On the face of the target used here, one acid stands out: a glutamate set in a strand, where most of its neighbours carry no charge. The target is a VirK family protein from Enterobacteriaceae, and the binder is a 74-residue minibinder with two strands and two helices. All structures and all binding effects described here come out of a prediction model; none has been measured at the bench.

Target sequence: MQHEKTIKYEEIKSALMAGHNVSFTFELDFCQHHHPEVNNIIVTGRQRIESYMIYRNIDSMECIAFSTQHLTITSNGTPVIEISKYVIKNTDAKNITLKNYFLAPHDYSALKDPLFFEGNLGESFIFILHNSSTYNTEK
Starting design: KIYLSAYPEEGFKVIYDDNDDDDEPVTDEQKAFLLQLLEQAYQKALAAAGGDEARRARLERLYQRAVDVILAAR

That acid is target Glu82, and in the starting model binder Lys13 forms a salt bridge with it. Around this pair, the binder's strand 1 makes backbone hydrogen bonds to target Ile73 and Ser75, and its strand 2 does the same along target Asn40, Ile42 and Thr44. Binder Tyr3 and Ile15 rest against target Phe102. Helix 1 covers target Ile73 and Ser75, while helix 2 lies near target Ile42 and places arginines by the acids Glu27 and Asp29. Each variant below is compared with the current lead, which at first is the starting design.

R58T edits helix 2. The variant ranks about level with the current lead, which stays in place. Arg58 has a salt bridge to target Glu27 and a hydrogen bond to target Thr44; Thr58 keeps only slight contact with both. Threonine is short and uncharged, so the bridge is gone, yet the ranking hardly moves. The bridge may therefore add little in this design.

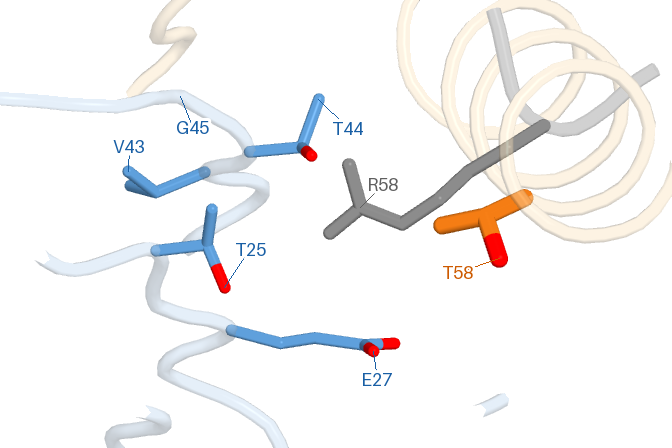
R58T at the binder's helix 2, with the old side chain in gray, the new one in orange and target residues including Glu27 and Thr44 in blue. In every panel, a dashed line is a polar contact in that particular model; the text follows the consensus of the predictions, so the two can differ.

K1D/Y16F joins an edit at the start of strand 1 to one in strand 2. It ranks lower, and the current lead is kept. Before the edits, Lys1 lies against target Thr74, and Tyr16 shares a backbone hydrogen bond with target Asn40. The variant has no reliable modelled pose, so its new contacts can't be read. K1D reverses a charge and Y16F removes a hydroxyl, but the pair doesn't show which edit matters.

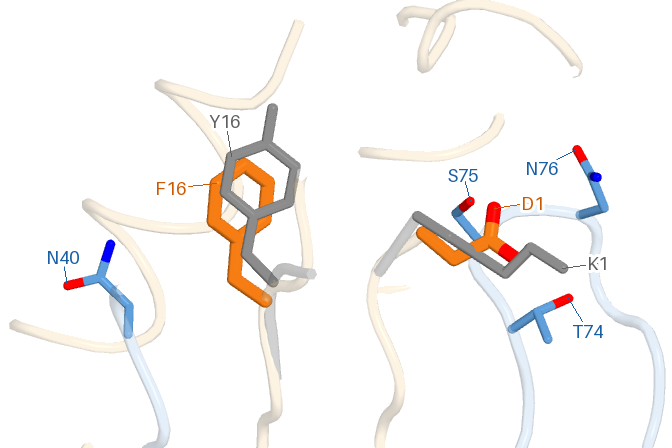
K1D/Y16F in strands 1 and 2 of the binder, with target Asn40, Thr74, Ser75 and Asn76.

Y7W, in strand 1, is predicted to be harmless: it ranks about the same, and the current lead doesn't change. Tyr7 sits against target Thr44 and His70. Trp7 stays on His70, reaches Gln47 and adds a side-chain hydrogen bond to the backbone of Arg46, but leaves Thr44. Elsewhere, binder Arg55 comes close to target Arg46, a like charge, and Asp18 loses its backbone bond with target Glu37. A plausible reading is that these gains and losses roughly cancel.

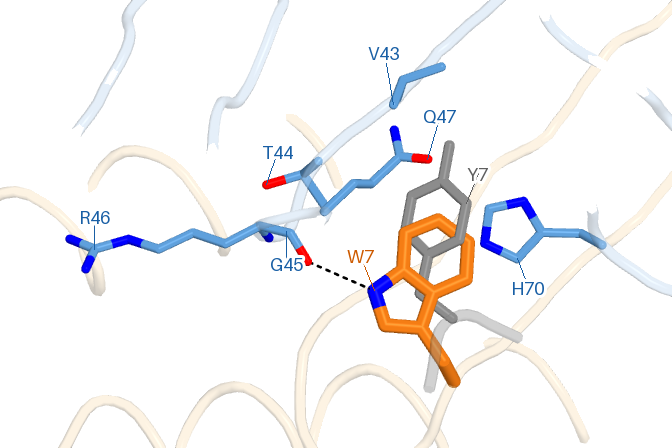
Y7W in the binder's strand 1, near target Thr44, Arg46, Gln47 and His70.

L4F is also in strand 1. Computed binding goes up, and this variant becomes the current lead. Leu4 and Phe4 both keep the backbone hydrogen bond with target Ile73. Around them, Tyr3 now touches target Val80 and Tyr16 touches target Asn40, while Asp18 loses its bond with Glu37 and Arg55 again nears Arg46. Phenylalanine offers a larger greasy surface than leucine, which may help beside an isoleucine.

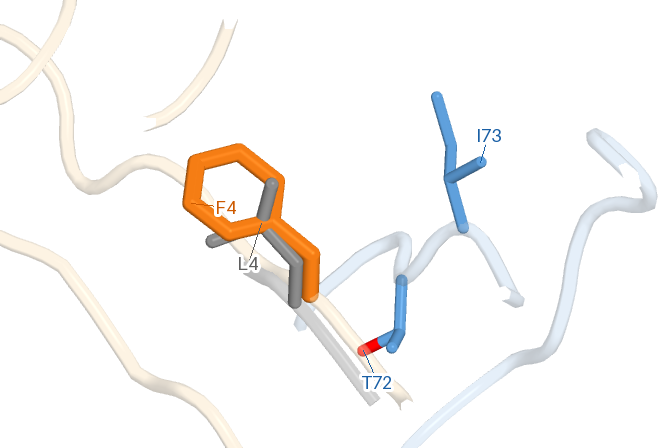
L4F in the binder's strand 1, facing target Thr72 and Ile73.

F12L changes a strand 2 residue, and it is predicted to destabilize the complex strongly. The current lead stands. Phe12 has a backbone hydrogen bond with target Thr44 and lies against the same residue. With Leu12, the model gives no dependable pose to inspect. Leucine is still hydrophobic, so the loss probably reflects the missing aromatic ring rather than a change in polarity.

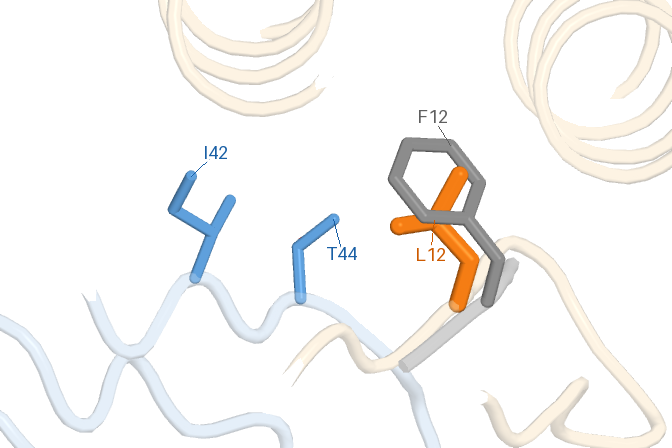
F12L in the binder's strand 2, with target Ile42 and Thr44.

V14E, two residues further along strand 2, ranks far lower and isn't carried forward. Val14 takes part in a backbone hydrogen bond with target Ile42. Glu14 leaves the model without a trustworthy pose, so the loss can't be traced contact by contact. The likely problem is a negative charge where a small hydrophobic side chain had been.

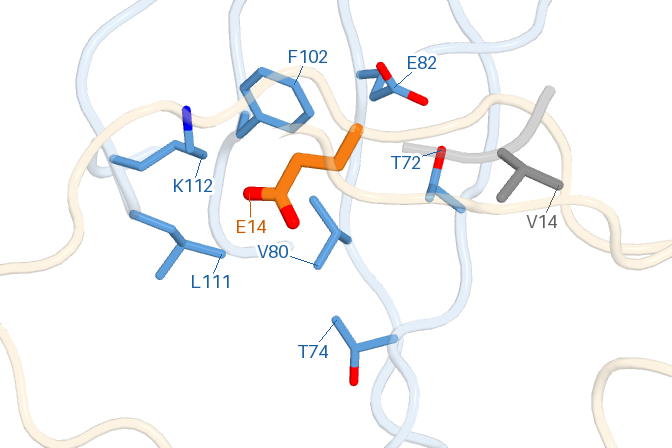
V14E laid onto the earlier design's pose, with nearby target residues including Thr72, Val80, Glu82 and Phe102.

L34I is an edit in helix 1. It ranks higher and becomes the current lead. Both Leu34 and Ile34 rest against target Ser75, and the one listed change elsewhere is a loss: Arg65 no longer touches target Ile42. The two side chains have the same number of atoms and similar greasiness, differing in where they branch. The contacts don't explain the gain.

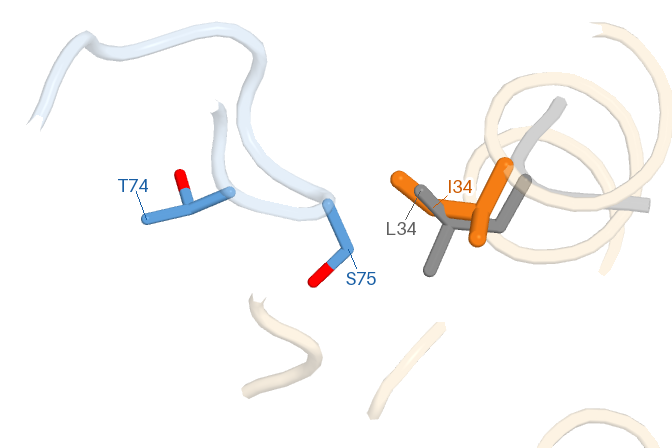
L34I in the binder's helix 1, beside target Thr74 and Ser75.

V26Q/A66I pairs a loop edit with one in helix 2. The variant is predicted to bind far worse, so the current lead remains. Val26 makes only light contact with target Ser75, while Ala66 sits against target Ile42. No credible pose comes back for the variant. Isoleucine is much bulkier than alanine and might crowd the helix, but with both edits made at once, neither can be singled out.

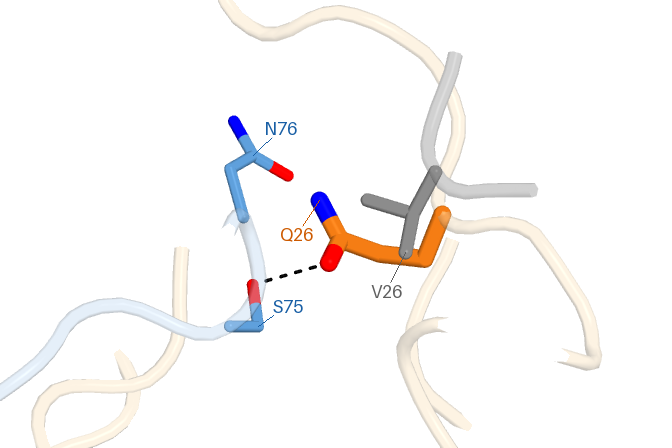
The V26Q edit of V26Q/A66I, in a binder loop near target Ser75 and Asn76.

R65K keeps a positive charge on helix 2, and its ranking is about the same as before. The current lead is unchanged. Arg65 forms a salt bridge with target Asp29; Lys65 is modelled against target Ile42 instead, with no bridge listed. The retained charge near Asp29 may be part of why the swap is tolerated.

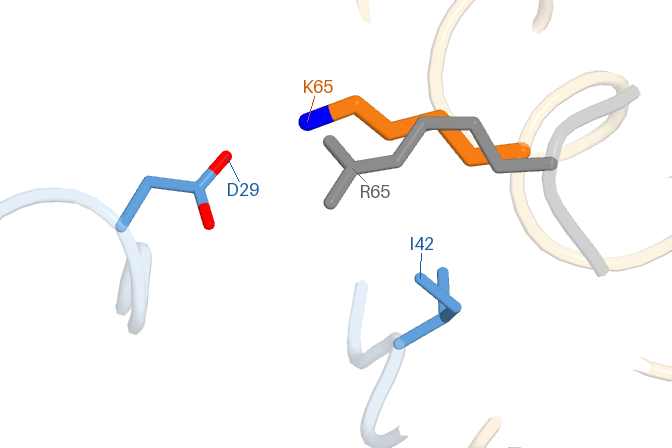
R65K in the binder's helix 2, with target Asp29 and Ile42.

F4N returns to strand 1, at the phenylalanine brought in by L4F. Computed binding goes down sharply, and the edit is dropped. Phe4 has its backbone hydrogen bond with target Ile73 and also lies against that residue. The pose of the Asn4 variant is too uncertain to read. Asparagine is smaller and polar, so it is a poor substitute for a greasy ring next to isoleucine.

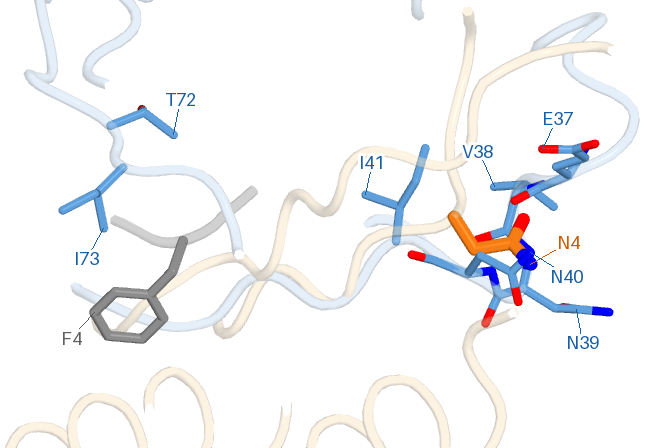
F4N laid onto the earlier design's pose, near target Asn40, Ile41, Thr72 and Ile73.

E10D/I15F combines a loop edit with one in strand 2. It is predicted to bind better and becomes the current lead. Glu10 only grazes target Gly45 and Arg46, whereas Asp10 makes a side-chain hydrogen bond to the backbone of Arg46. Ile15 touches target Ile41 and Phe102; Phe15 keeps both and extends to Glu37, Lys112 and Leu115. Elsewhere, Arg55 gains a hydrogen bond to target Thr44 and Arg65 regains Ile42, while Tyr3 leaves Lys112 and Ser5 loses its bond to Glu82. The wider reach of Phe15 fits its larger size, but the gain belongs to the pair.

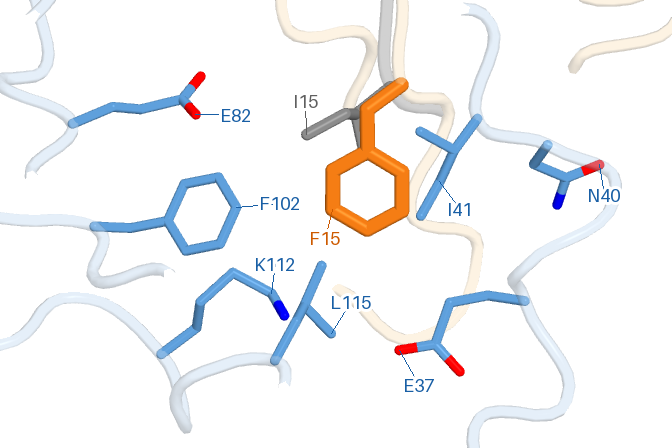
The I15F edit of E10D/I15F, in the binder's strand 2 near target Glu37, Ile41, Phe102, Lys112 and Leu115.

E9D shortens an acidic side chain in the neighbouring loop position. It makes no real difference to the ranking, and the current lead stays. Glu9 has faint contact with target Arg48; Asp9 has no lasting contact with the target, though Lys13 now also lies against Glu82. Little was in place at position 9, so there was probably little to lose.

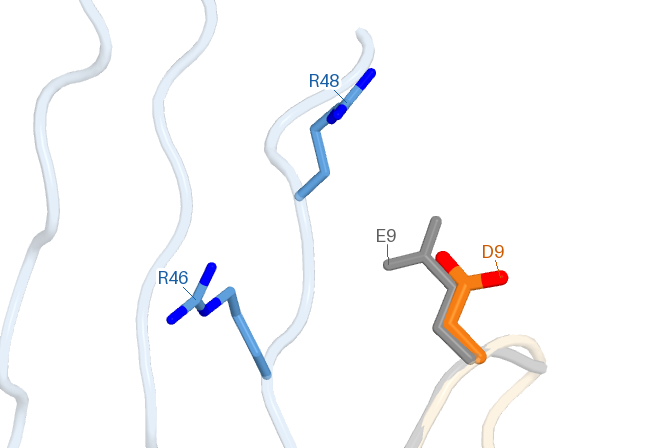
E9D in a binder loop, with target Arg46 and Arg48.

F4S tests serine at position 4. The variant ranks far lower, and the current lead holds. Phe4 again supplies the backbone bond and the side-chain contact at target Ile73, and again no pose can be relied on after the edit. Serine is small and polar, and the result matches that of asparagine: this spot appears to need a hydrophobic side chain.

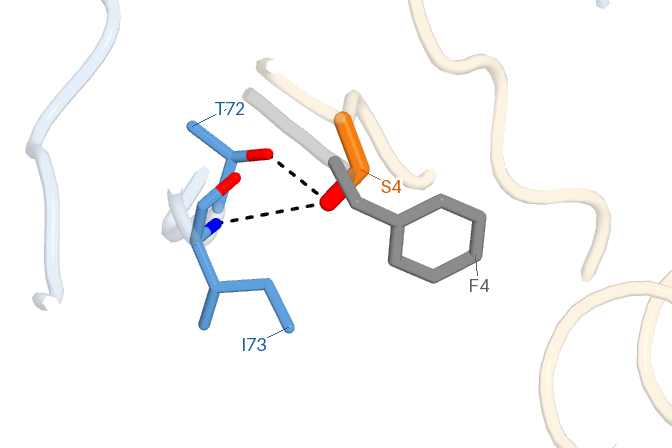
F4S in the binder's strand 1, facing target Thr72 and Ile73.

I34S is predicted to be harmful, and the current lead is retained. Ile34, in helix 1, rests against target Ser75; Ser34 has only a trace of that contact. The model also loses Tyr7 against Gln47, Asp17 against Lys112 and the hydrogen bond from Gln30 to Asn76. A small polar side chain likely gives up hydrophobic surface here.

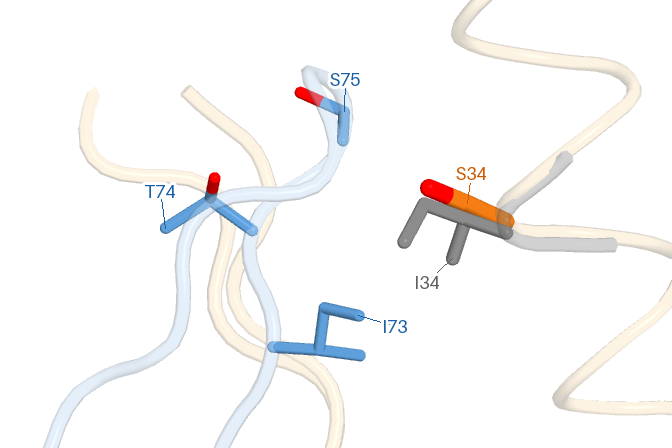
I34S in the binder's helix 1, with target Ile73, Thr74 and Ser75.

Y16Q, in strand 2, ranks lower and is not kept. Tyr16 makes backbone hydrogen bonds to target Asn40 and lies against it. Gln16 loses all of this, with only light contact to Glu37, Val38 and Asn39. Three contacts appear elsewhere: Tyr3 with Lys112, Ser5 with His70 and Val14 with Ile42. Three others go: Tyr7 with Thr44, Asp10 with the Arg46 backbone and Phe15 with Glu37. Glutamine lacks tyrosine's aromatic ring, which may be why the strand holds less well here.

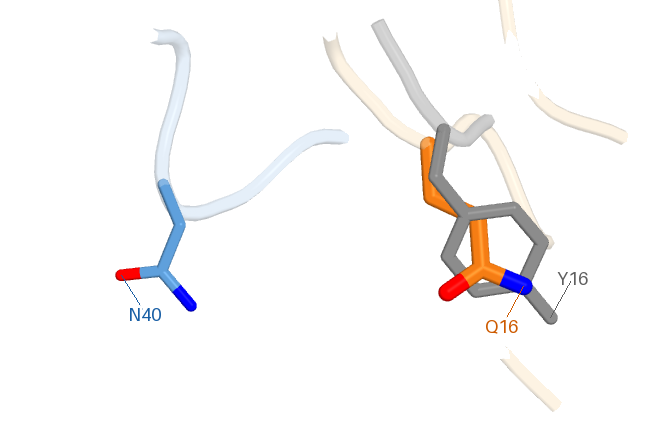
Y16Q in the binder's strand 2, beside target Asn40.

K13R edits the partner of the distinctive acid. It is predicted to bind worse, so the current lead stays. Arg13 keeps Lys13's contact with target Val43 and its salt bridge with Glu82, and even adds hydrogen bonds to Ser84 and Asn100. Meanwhile, Phe15 leaves Glu37, Tyr16 loses one of its backbone hydrogen bonds to Asn40, and Asp17 no longer touches Lys112. Arginine's greater bulk may disturb the strand around it, at a cost the new bonds don't repay.

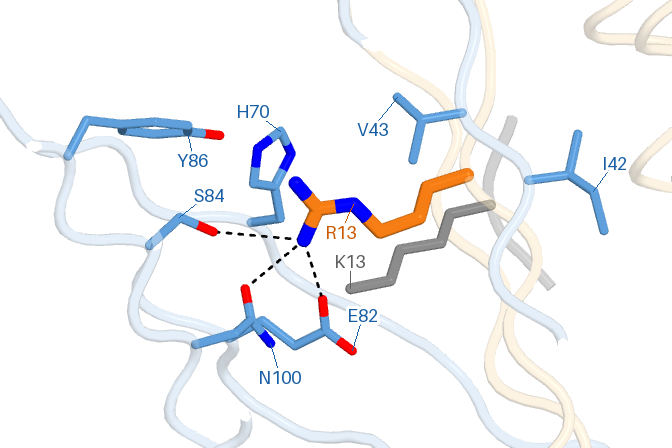
K13R in the binder's strand 2, near target Val43, Glu82, Ser84 and Asn100.

R58K revisits helix 2. This variant ranks higher and becomes the current lead. Arg58 and Lys58 both form the salt bridge with target Glu27, and no other contact change is listed. The charge is the same and only the shape of the side chain differs, so the contacts leave the improvement unexplained.

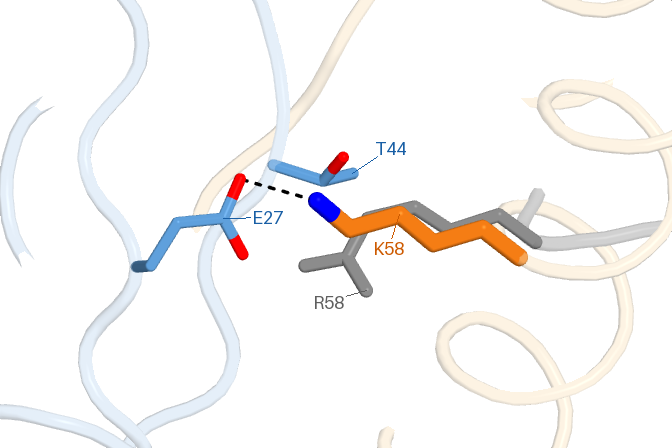
R58K in the binder's helix 2, with target Glu27 and Thr44.

D10N/V69N changes the loop at position 10 and the far part of helix 2. It is predicted to destabilize the complex severely, and the current lead is kept. Asn10 still lies against target Arg46 but loses the side-chain hydrogen bond to its backbone. Asn69 keeps Asn40 but leaves Ile42. Tyr7 also loses Thr44, Phe15 swaps Glu37 for Val38, and Tyr16 loses its backbone-to-backbone bond with Asn40; Ser5 gains His70 and Phe33 gains Gly77. Replacing valine with a polar residue beside Ile42 could well hurt, but the two edits can't be separated.

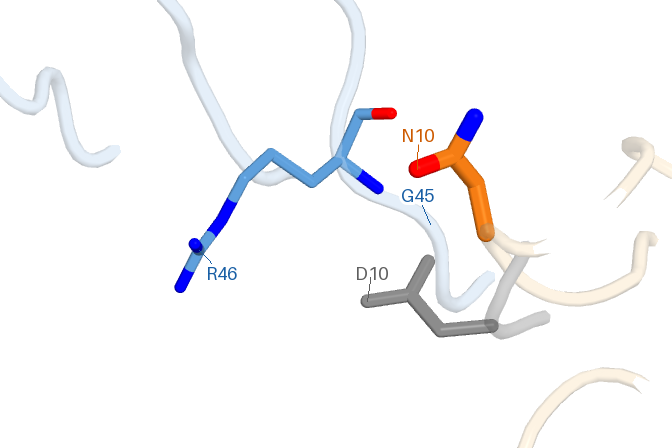
The D10N edit of D10N/V69N, in a binder loop near target Gly45 and Arg46.

The best design overall is therefore the R58K variant, which carries L4F/E10D/I15F/L34I/R58K relative to the start and ranks far higher than it.

Final design: KIYFSAYPEDGFKVFYDDNDDDDEPVTDEQKAFILQLLEQAYQKALAAAGGDEARRAKLERLYQRAVDVILAAR

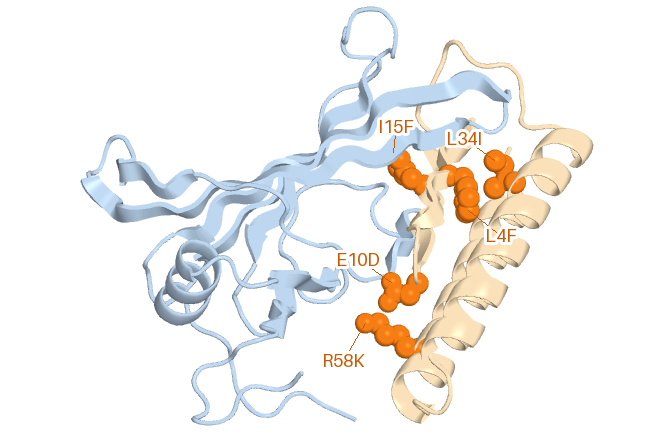
The whole final complex, with the target in pale blue, the binder in pale orange and the side chains that differ from the start as orange spheres.

What this target wants, as far as the predictions go, is a binder whose two strands pair closely with it. Strand 1 runs along target Ile73 and Ser75, and strand 2 along Asn40, Ile42 and Thr44. Position 4 favors a large hydrophobic side chain: phenylalanine ranks above leucine, and asparagine and serine both fail badly. Position 12 favors phenylalanine over leucine, and position 14 favors valine over a charged glutamate. At position 16, tyrosine ranks above glutamine; phenylalanine was seen only alongside K1D, so it remains open.

Lysine is the better modelled partner for Glu82, since arginine at position 13 ranks lower despite extra bonds. Aspartate at position 10 and phenylalanine at position 15 look favorable together, though their shares are unknown. On helix 1, position 34 prefers isoleucine to leucine, and leucine to nothing tested as small and polar as serine, which ranks below isoleucine. On helix 2, lysine suits position 58 best, though threonine was harmless in the starting design; at 65, arginine and lysine are about equal. Positions 7 and 9 tolerate the single swaps tried.

The predictions advise against polar or charged replacements at the hydrophobic strand positions. They also urge caution with V26Q/A66I and D10N/V69N, two pairs that rank far lower for reasons not yet assigned to either edit.